Mutations in a minibinder against dual specificity phosphatase 16

The target was dual specificity phosphatase 16: MAHEMIGTQIVTESLVALLESGTEKVLLIDSRPFVEYNTSHILEAININCSKLMKRRLQQDKVLITELIQHSAKHKVDIDCNQKVVVYDQSSQDVGSLSSDCFLTVLLGKLERSFNSVHLLAGPDATEWDWLCVKCQQYLSKA

The starting minibinder was: NRLRDDLLRLWRKVHRAGGTSDEEIERLFEYLYRNRYTNPDARSTMFNLALIALDKIGDPGEAERLYVEFIKGDVAFPDQVAAEIAAQ

Modelled complex:
């Protein structure tokens, strides 16, 4: 049984399978507020903070999403349009339910212009979160 | 400068709920702010705080100017800074 979801959203099992395979370069984006990210986050996830200023700058093309990713990262990120981008906020389940003007909609839209493969991670819920954190530690840890 | 003061105020609010003493809160802030261009964790933290603080400014033009001024000193990713300046 295939666990990967088709389309613009994926489930936690599909992300874990992707990381486990090791065949794809994955860019993880945490779109939660800074306080939540600072409290705990998935290893190597880059916080793209929900911000009215940054939403306006993205919408006005005053900043490229790849520039924002570099500026938000805690290390230099090797950005490649062919890597898979996975975005999570722990509360959204599918792209179709997002309002047209919310930050996540703007973020996903800008990512799709720069990357060939962009996905929203449905959830994850608390149990899936713990599992995902363990798996990311296994597969993304740089030693 | 005025953005630094706004960042400190926001930092205090973020940490008061956790019970951290005011002295420890301010000492950590001073470390992070002093190293915001040379330490990647400090830079990321100050960048995110700046976005929150700038969102509280009612005039979008003033917020934009302060943002650009804030990133001009960032030498960790000079191509990113140059692109931000060119976009002005």
């Amino acid at each position: 049984m295939a666990h990967e979801m088709i389309g613009t959203q994926i489930v936690t099992e599909s992300l874990v399978a992707l990381l486990e395979s090791g065949t794809e370069k994955v860019l993880l984006i945490d779109s939660r507020p800074f306080v939540e990210y600072n409290t705990s986050h998935i290893l190597e996830a880059i916080n793209i903070n929900c911000s009215k200023l940054m939403k306006r700058r993205l919408q006005q093309d005053k900043v490229l999403i790849t520039e924002l990713i570099q500026h938000s990262a805690k290390h230099k990120v090797d950005i490649d349009c062919n890597q898979k981008v996975v975005v999570y906020d722990q509360s959204s389940q599918d792209v179709g339910s997002l309002s047209s003007d919310c930050f996540l909609t703007v973020l996903l839209g800008k990512l799709e212009r720069s990357f060939n493969s962009v996905h929203l991670l449905a959830g994850p819920d608390a149990t899936e979160w713990d599992w995902l954190c363990v798996k990311c530690q296994q597969y993304l840890s740089k030693a | 400068n005025r953005l630094r003061d706004d960042l400190l105020r926001l930092w205090r609010k973020v940490h008061r709920a956790g019970g951290t003493s005011d002295e420890e809160i301010e000492r950590l802030f001073e470390y992070l702010y002093r190293n915001r261009y040379t330490n990647p964790d400090a830079r990321s933290t100050m960048f995110n705080l700046a976005l929150i603080a700038l969102d509280k400014i009612g005039d979008p033009g003033e917020a934009e100017r302060l943002y650009v001024e804030f990133i001009k000193g960032d030498v960790a990713f000079p191509d990113q800074v140059a692109a931000e300046i060119a976009a002005q």

All structures and binding outcomes here are computational predictions, and none was measured.

The first variant combined L54V and E84L, and predicted affinity decreased sharply. In the starting design, binder L54 on helix 3 rested against target L53, and binder E84 on helix 4 formed a salt bridge with target R57. The variant could not be placed reliably on the target. A shorter hydrophobic side chain or the missing charge could have been responsible, and the starting design remained the current lead.

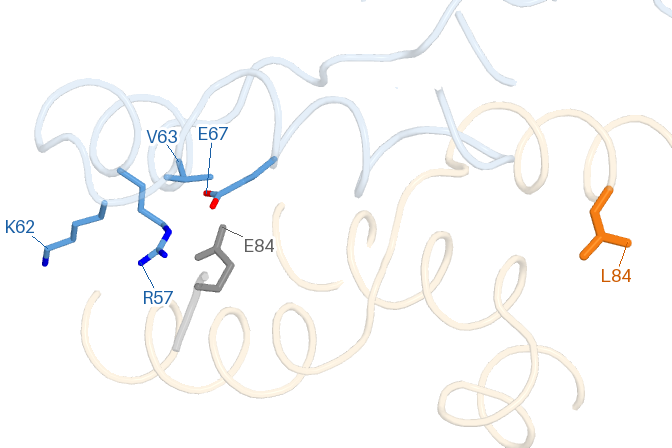
E84L, with the variant laid onto the earlier pose, showing the old side chain in gray, the new one in orange and target R57, K62, V63 and E67 in blue. Only one of the repeated predictions is pictured each time, with dashes for its possible hydrogen bonds; some don't hold up in repeat predictions, and the text doesn't count them.

With D55F and F77L, the design was predicted to bind far worse and had no dependable pose. Binder D55 on helix 3 had hydrogen-bonded to the backbone of target K52 and L53, whereas binder F77 had no stable contact. Phenylalanine's side chain cannot make those bonds, so D55F was the likelier cause.

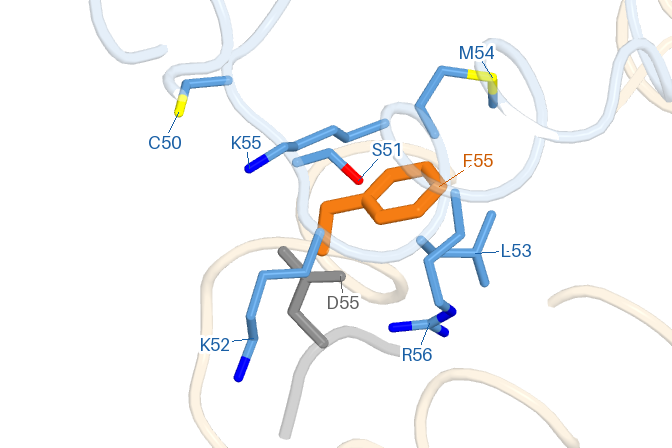
D55F, with the variant laid onto the earlier pose, near target S51, K52 and L53.

Q80E and A86E left predicted affinity essentially unchanged and were not kept. Binder Q80 had only grazed target E67, and neither new glutamate on helix 4 engaged the target consistently. The contact between binder D74 and target H71 disappeared without evident cost.

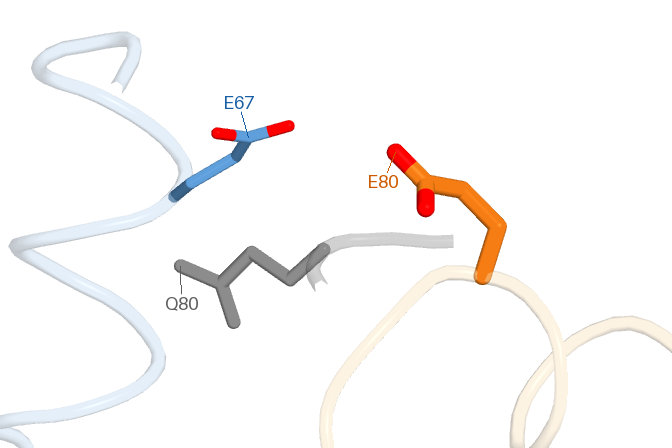
Q80E near target E67, with the old binder laid onto the new pose.

The D74L and E84Q variant was predicted to bind about as well as the current lead and was set aside. Binder position 74 lost its contact with target H71, although neighboring V75 picked one up. Binder Q84 gave up the salt bridge to target R57. That bridge therefore looked dispensable, which cast more suspicion on the earlier L54V.

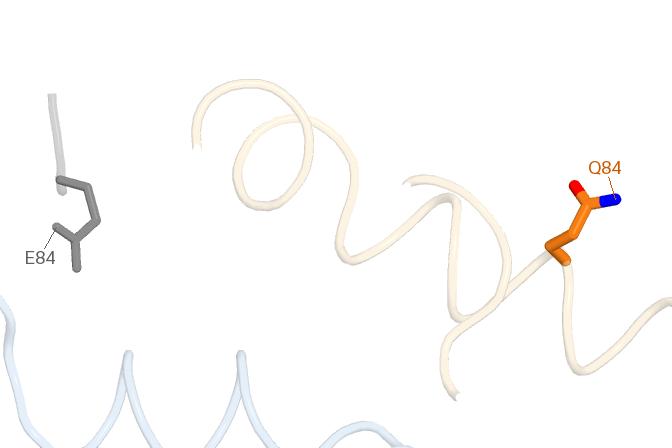
E84Q, with the old binder laid onto the new pose and no target residue close enough to draw.

L28Q and E64D increased predicted affinity, and this variant became the current lead. Binder position 28, on helix 2, had no stable target contact before or after. On helix 4, E64 had leaned on target R57 and paired with its charge, while the shorter D64 formed salt bridges with both target R57 and K62. Binder P40 also gained contact with target H75, and binder R43 bonded to the backbone of target Q70, though binder D74 left target H71. E64D was the more plausible contributor, but it was not tested alone.

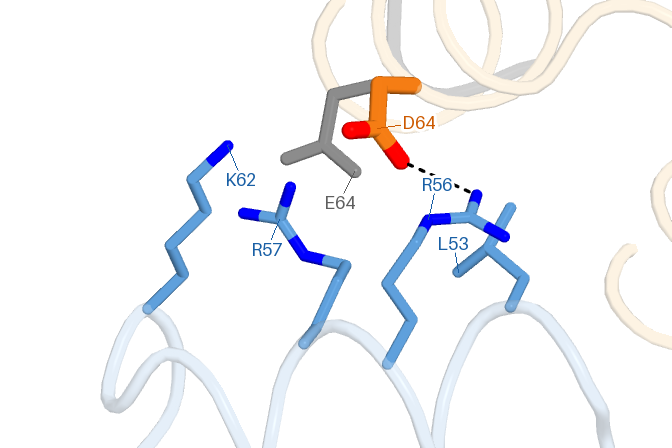
E64D with target L53, R56, R57 and K62.

Adding P60D and A63L caused a large decrease in predicted affinity. On binder helix 4, P60 had sat against target R56, and A63 had just brushed target L53 and R56. No reliable complex emerged to explain the result. Leucine may have needed more room than the alanine site offered, though an effect of the aspartate could not be excluded.

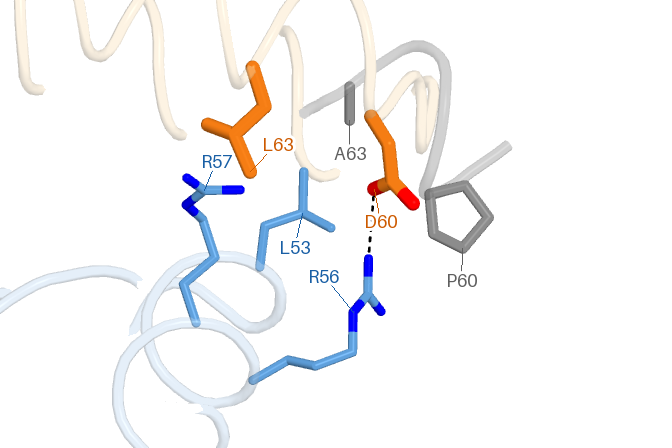
A63L and P60D with target L53, R56 and R57.

The variant carrying P60E and D74F was predicted to bind better. Binder E60 preserved the packing against target R56 and added a salt bridge to it. Binder F74 settled against target H71, where D74 had made no lasting contact in the current lead. Elsewhere, binder T45 gained a hydrogen bond to target K74, and binder L51 gained contact with target M54. An acid beside arginine and an aromatic ring beside histidine both made chemical sense, so either could have helped. Both joined L28Q and E64D in the current lead.

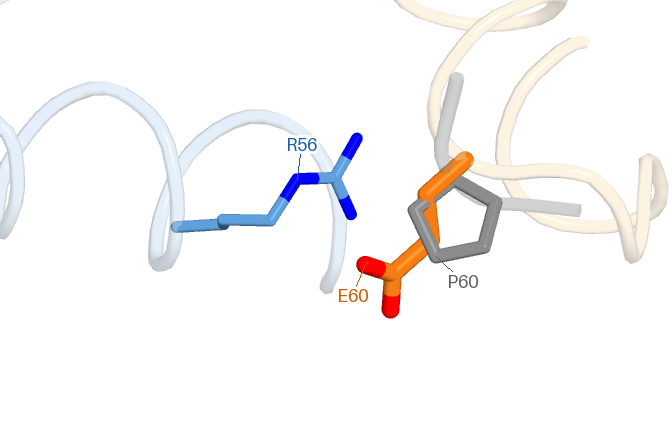
P60E beside target R56.

Predicted affinity decreased with R43K and A82E. Binder R43 on helix 3 had bonded to the backbone of target Q70 and lain against target H71, but lysine only skimmed them, perhaps because it lacks arginine's broad, flat hydrogen-bonding group. Binder E82 scarcely reached target K76. Binder T45 also lost its bond to target K74, and new packing of binder D41 on that lysine apparently did not compensate.

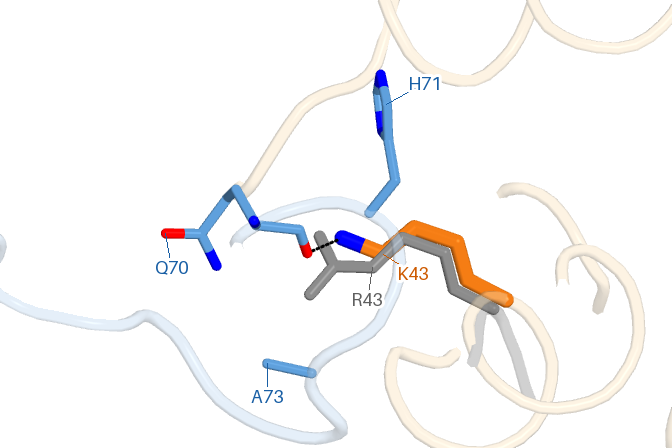
R43K with target Q70, H71 and A73.

D55S together with E84D lowered predicted affinity. Binder S55 still bonded to the backbone of target K52 and L53, but it lost aspartate's hydrogen bond to target S51, its packing on S51 and K52, and the bond from its own backbone to K52. Binder position 84 had no stable contact in either design, so the thinner network around position 55 was the likelier explanation.

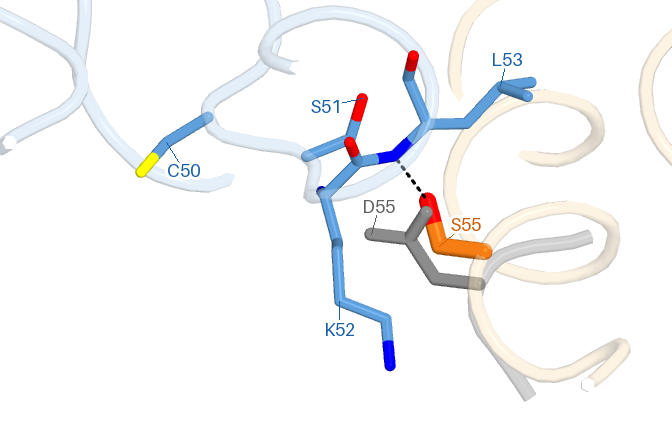
D55S with target C50, S51, K52 and L53.

A variant with N48L and A63L was predicted to bind far worse. In the current lead, binder N48 on helix 3 lay against target F34, and binder A63 lightly touched target L53. The new side chains could not be assessed because the pose was uncertain. A63L had now appeared in two large decreases, each time alongside a change to a contacting residue.

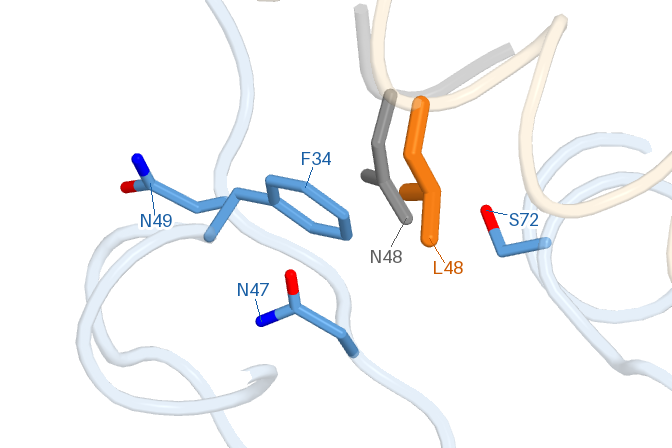
N48L with target F34, N47, N49 and S72.

Pairing A63L with E84S decreased predicted affinity steeply. Binder L63 did pack against target L53, but binder L51 lost contact with target S51, and the backbone of binder D55 lost its bond to target K52. New contacts from binder R43 and F47 to target H71 and S72 did not offset this. Since binder position 84 stayed off the interface, A63L was the probable cause, its bulk perhaps disturbing the fit of helix 3.

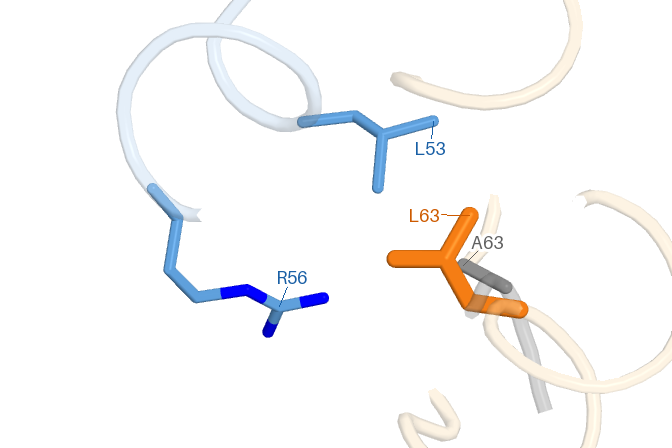
A63L with target L53 and R56.

L54G and E60A gave a design predicted to bind much worse. Binder G54 hardly reached target L53, and binder A60 kept only a glancing contact with target R56, without the salt bridge. Glycine may also have destabilized helix 3. Hydrophobic packing and a charge pair were removed together, so their costs could not be separated.

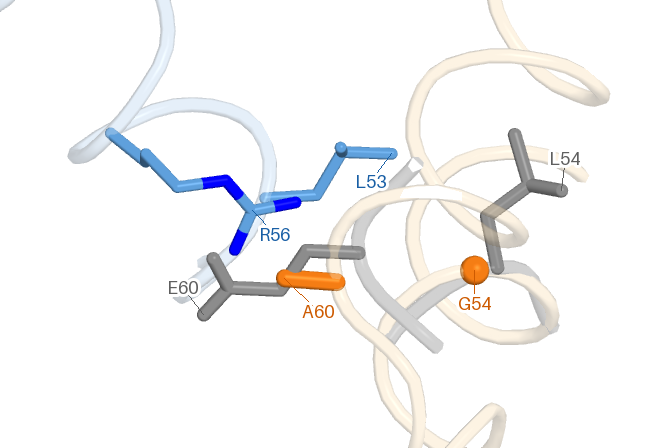
E60A and L54G with target L53 and R56.

With S44R and L51V, both on helix 3, predicted affinity fell. Binder S44 had hydrogen-bonded to the backbone of target S72, whereas arginine spread along target S72, A73 and K74 without that bond. Target K74 also lost its salt bridge with binder D41 and its bond with binder T45, possibly because of the added positive charge. The shorter binder V51 only grazed target S51 and M54, against which leucine had packed.

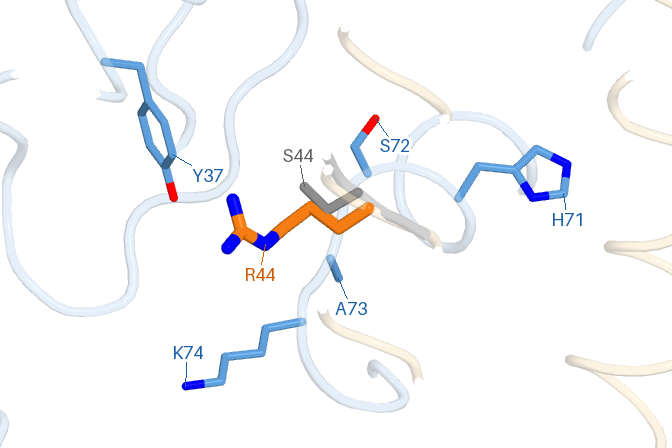
S44R with target Y37, H71, S72, A73 and K74.

E60N and F74I produced a large drop in predicted affinity. Binder N60 still touched target R56 but, being neutral, formed no salt bridge. Binder I74 failed to hold contact with target H71, like the earlier leucine there. This supported the value of the glutamate, the aromatic ring or both.

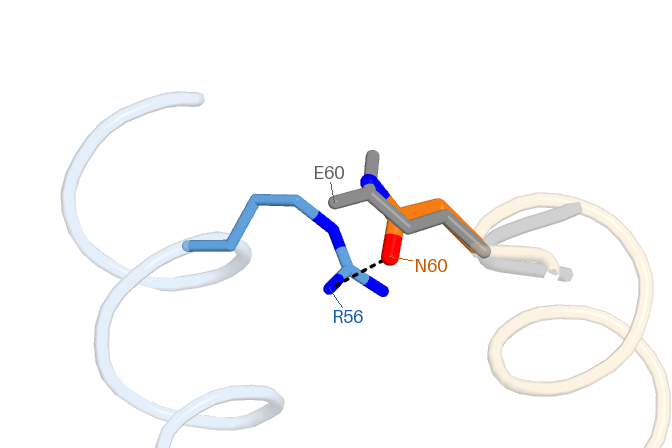
E60N beside target R56.

The F47M and L49I variant was predicted to bind worse. On helix 3, binder M47 retained contact with target H71 but lost target L68, and binder F74 also came away from H71. Binder I49 still met target F34, as leucine had. The contacts thus pointed toward F47M, suggesting that the ring filled this patch better than a flexible methionine.

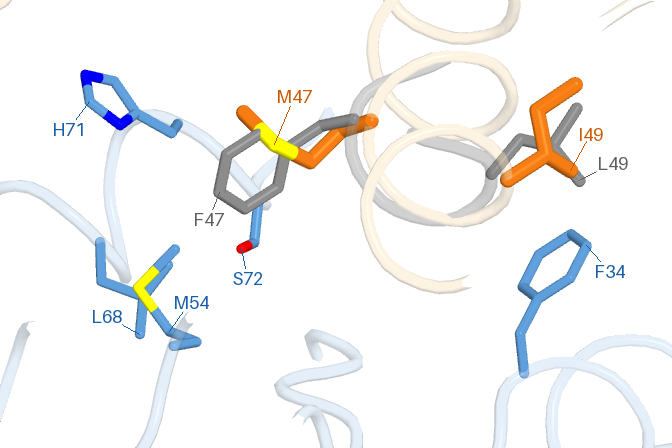
F47M and L49I with target F34, M54, L68, H71 and S72.

Predicted affinity decreased greatly with D55N and A63W, and no trustworthy pose was obtained. Asparagine removed the charge from binder D55, which had bonded to target S51, K52 and L53, while tryptophan put a very large ring in place of binder A63. Earlier variants at both positions made either a credible cause.

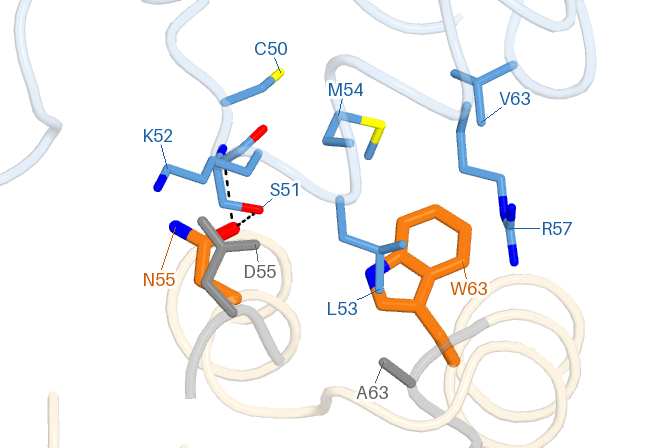
D55N and A63W with target S51, K52, L53, M54 and R57.

The best design overall carried L28Q, P60E, E64D and D74F. It had a confidently modelled interface and was predicted to bind far better than the start. Its sequence was: NRLRDDLLRLWRKVHRAGGTSDEEIERQFEYLYRNRYTNPDARSTMFNLALIALDKIGDEGEADRLYVEFIKGFVAFPDQVAAEIAAQ

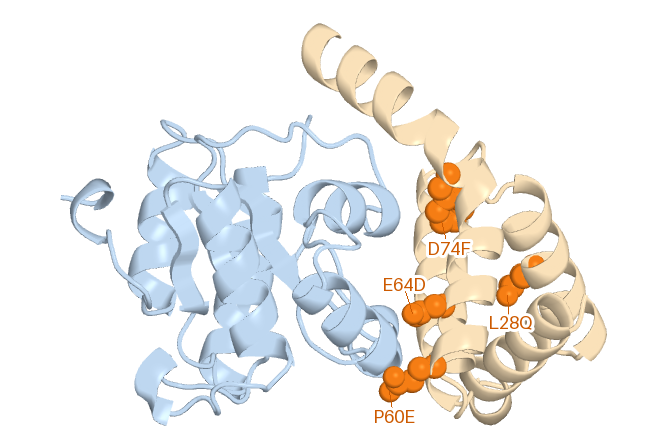
The whole final complex, with the target in pale blue, the binder in pale orange and the side chains that differ from the start as orange spheres.

Because mutations came in pairs, preferences at single positions remained inferences. On binder helix 3, the predictions favored aspartate at 55 for hydrogen bonds with target S51, K52 and L53, and leucines at 51 and 54 against target M54 and L53. They also favored phenylalanine at 47 against target L68 and H71, with arginine at 43 and serine at 44 bonding to the backbone of target Q70 and S72. Binder N48, L49 and I52 covered target F34, while binder D41 and T45 made polar contacts with target K74.

On binder helix 4, the predictions favored glutamate at 60 and aspartate at 64 facing the positive charges of target R56 and R57, an aromatic ring at 74 beside target H71, and a small alanine at 63. Binder Y67, which was never varied, lay across target L53, M54 and R57. Binder positions 80, 84 and 86 appeared to matter little. The changes to avoid, by these predictions, were adding bulk at binder position 63, replacing D55, shortening the interface leucines, neutralizing E60, removing the rings at 47 and 74, and giving up the hydrogen bonds of R43 and S44.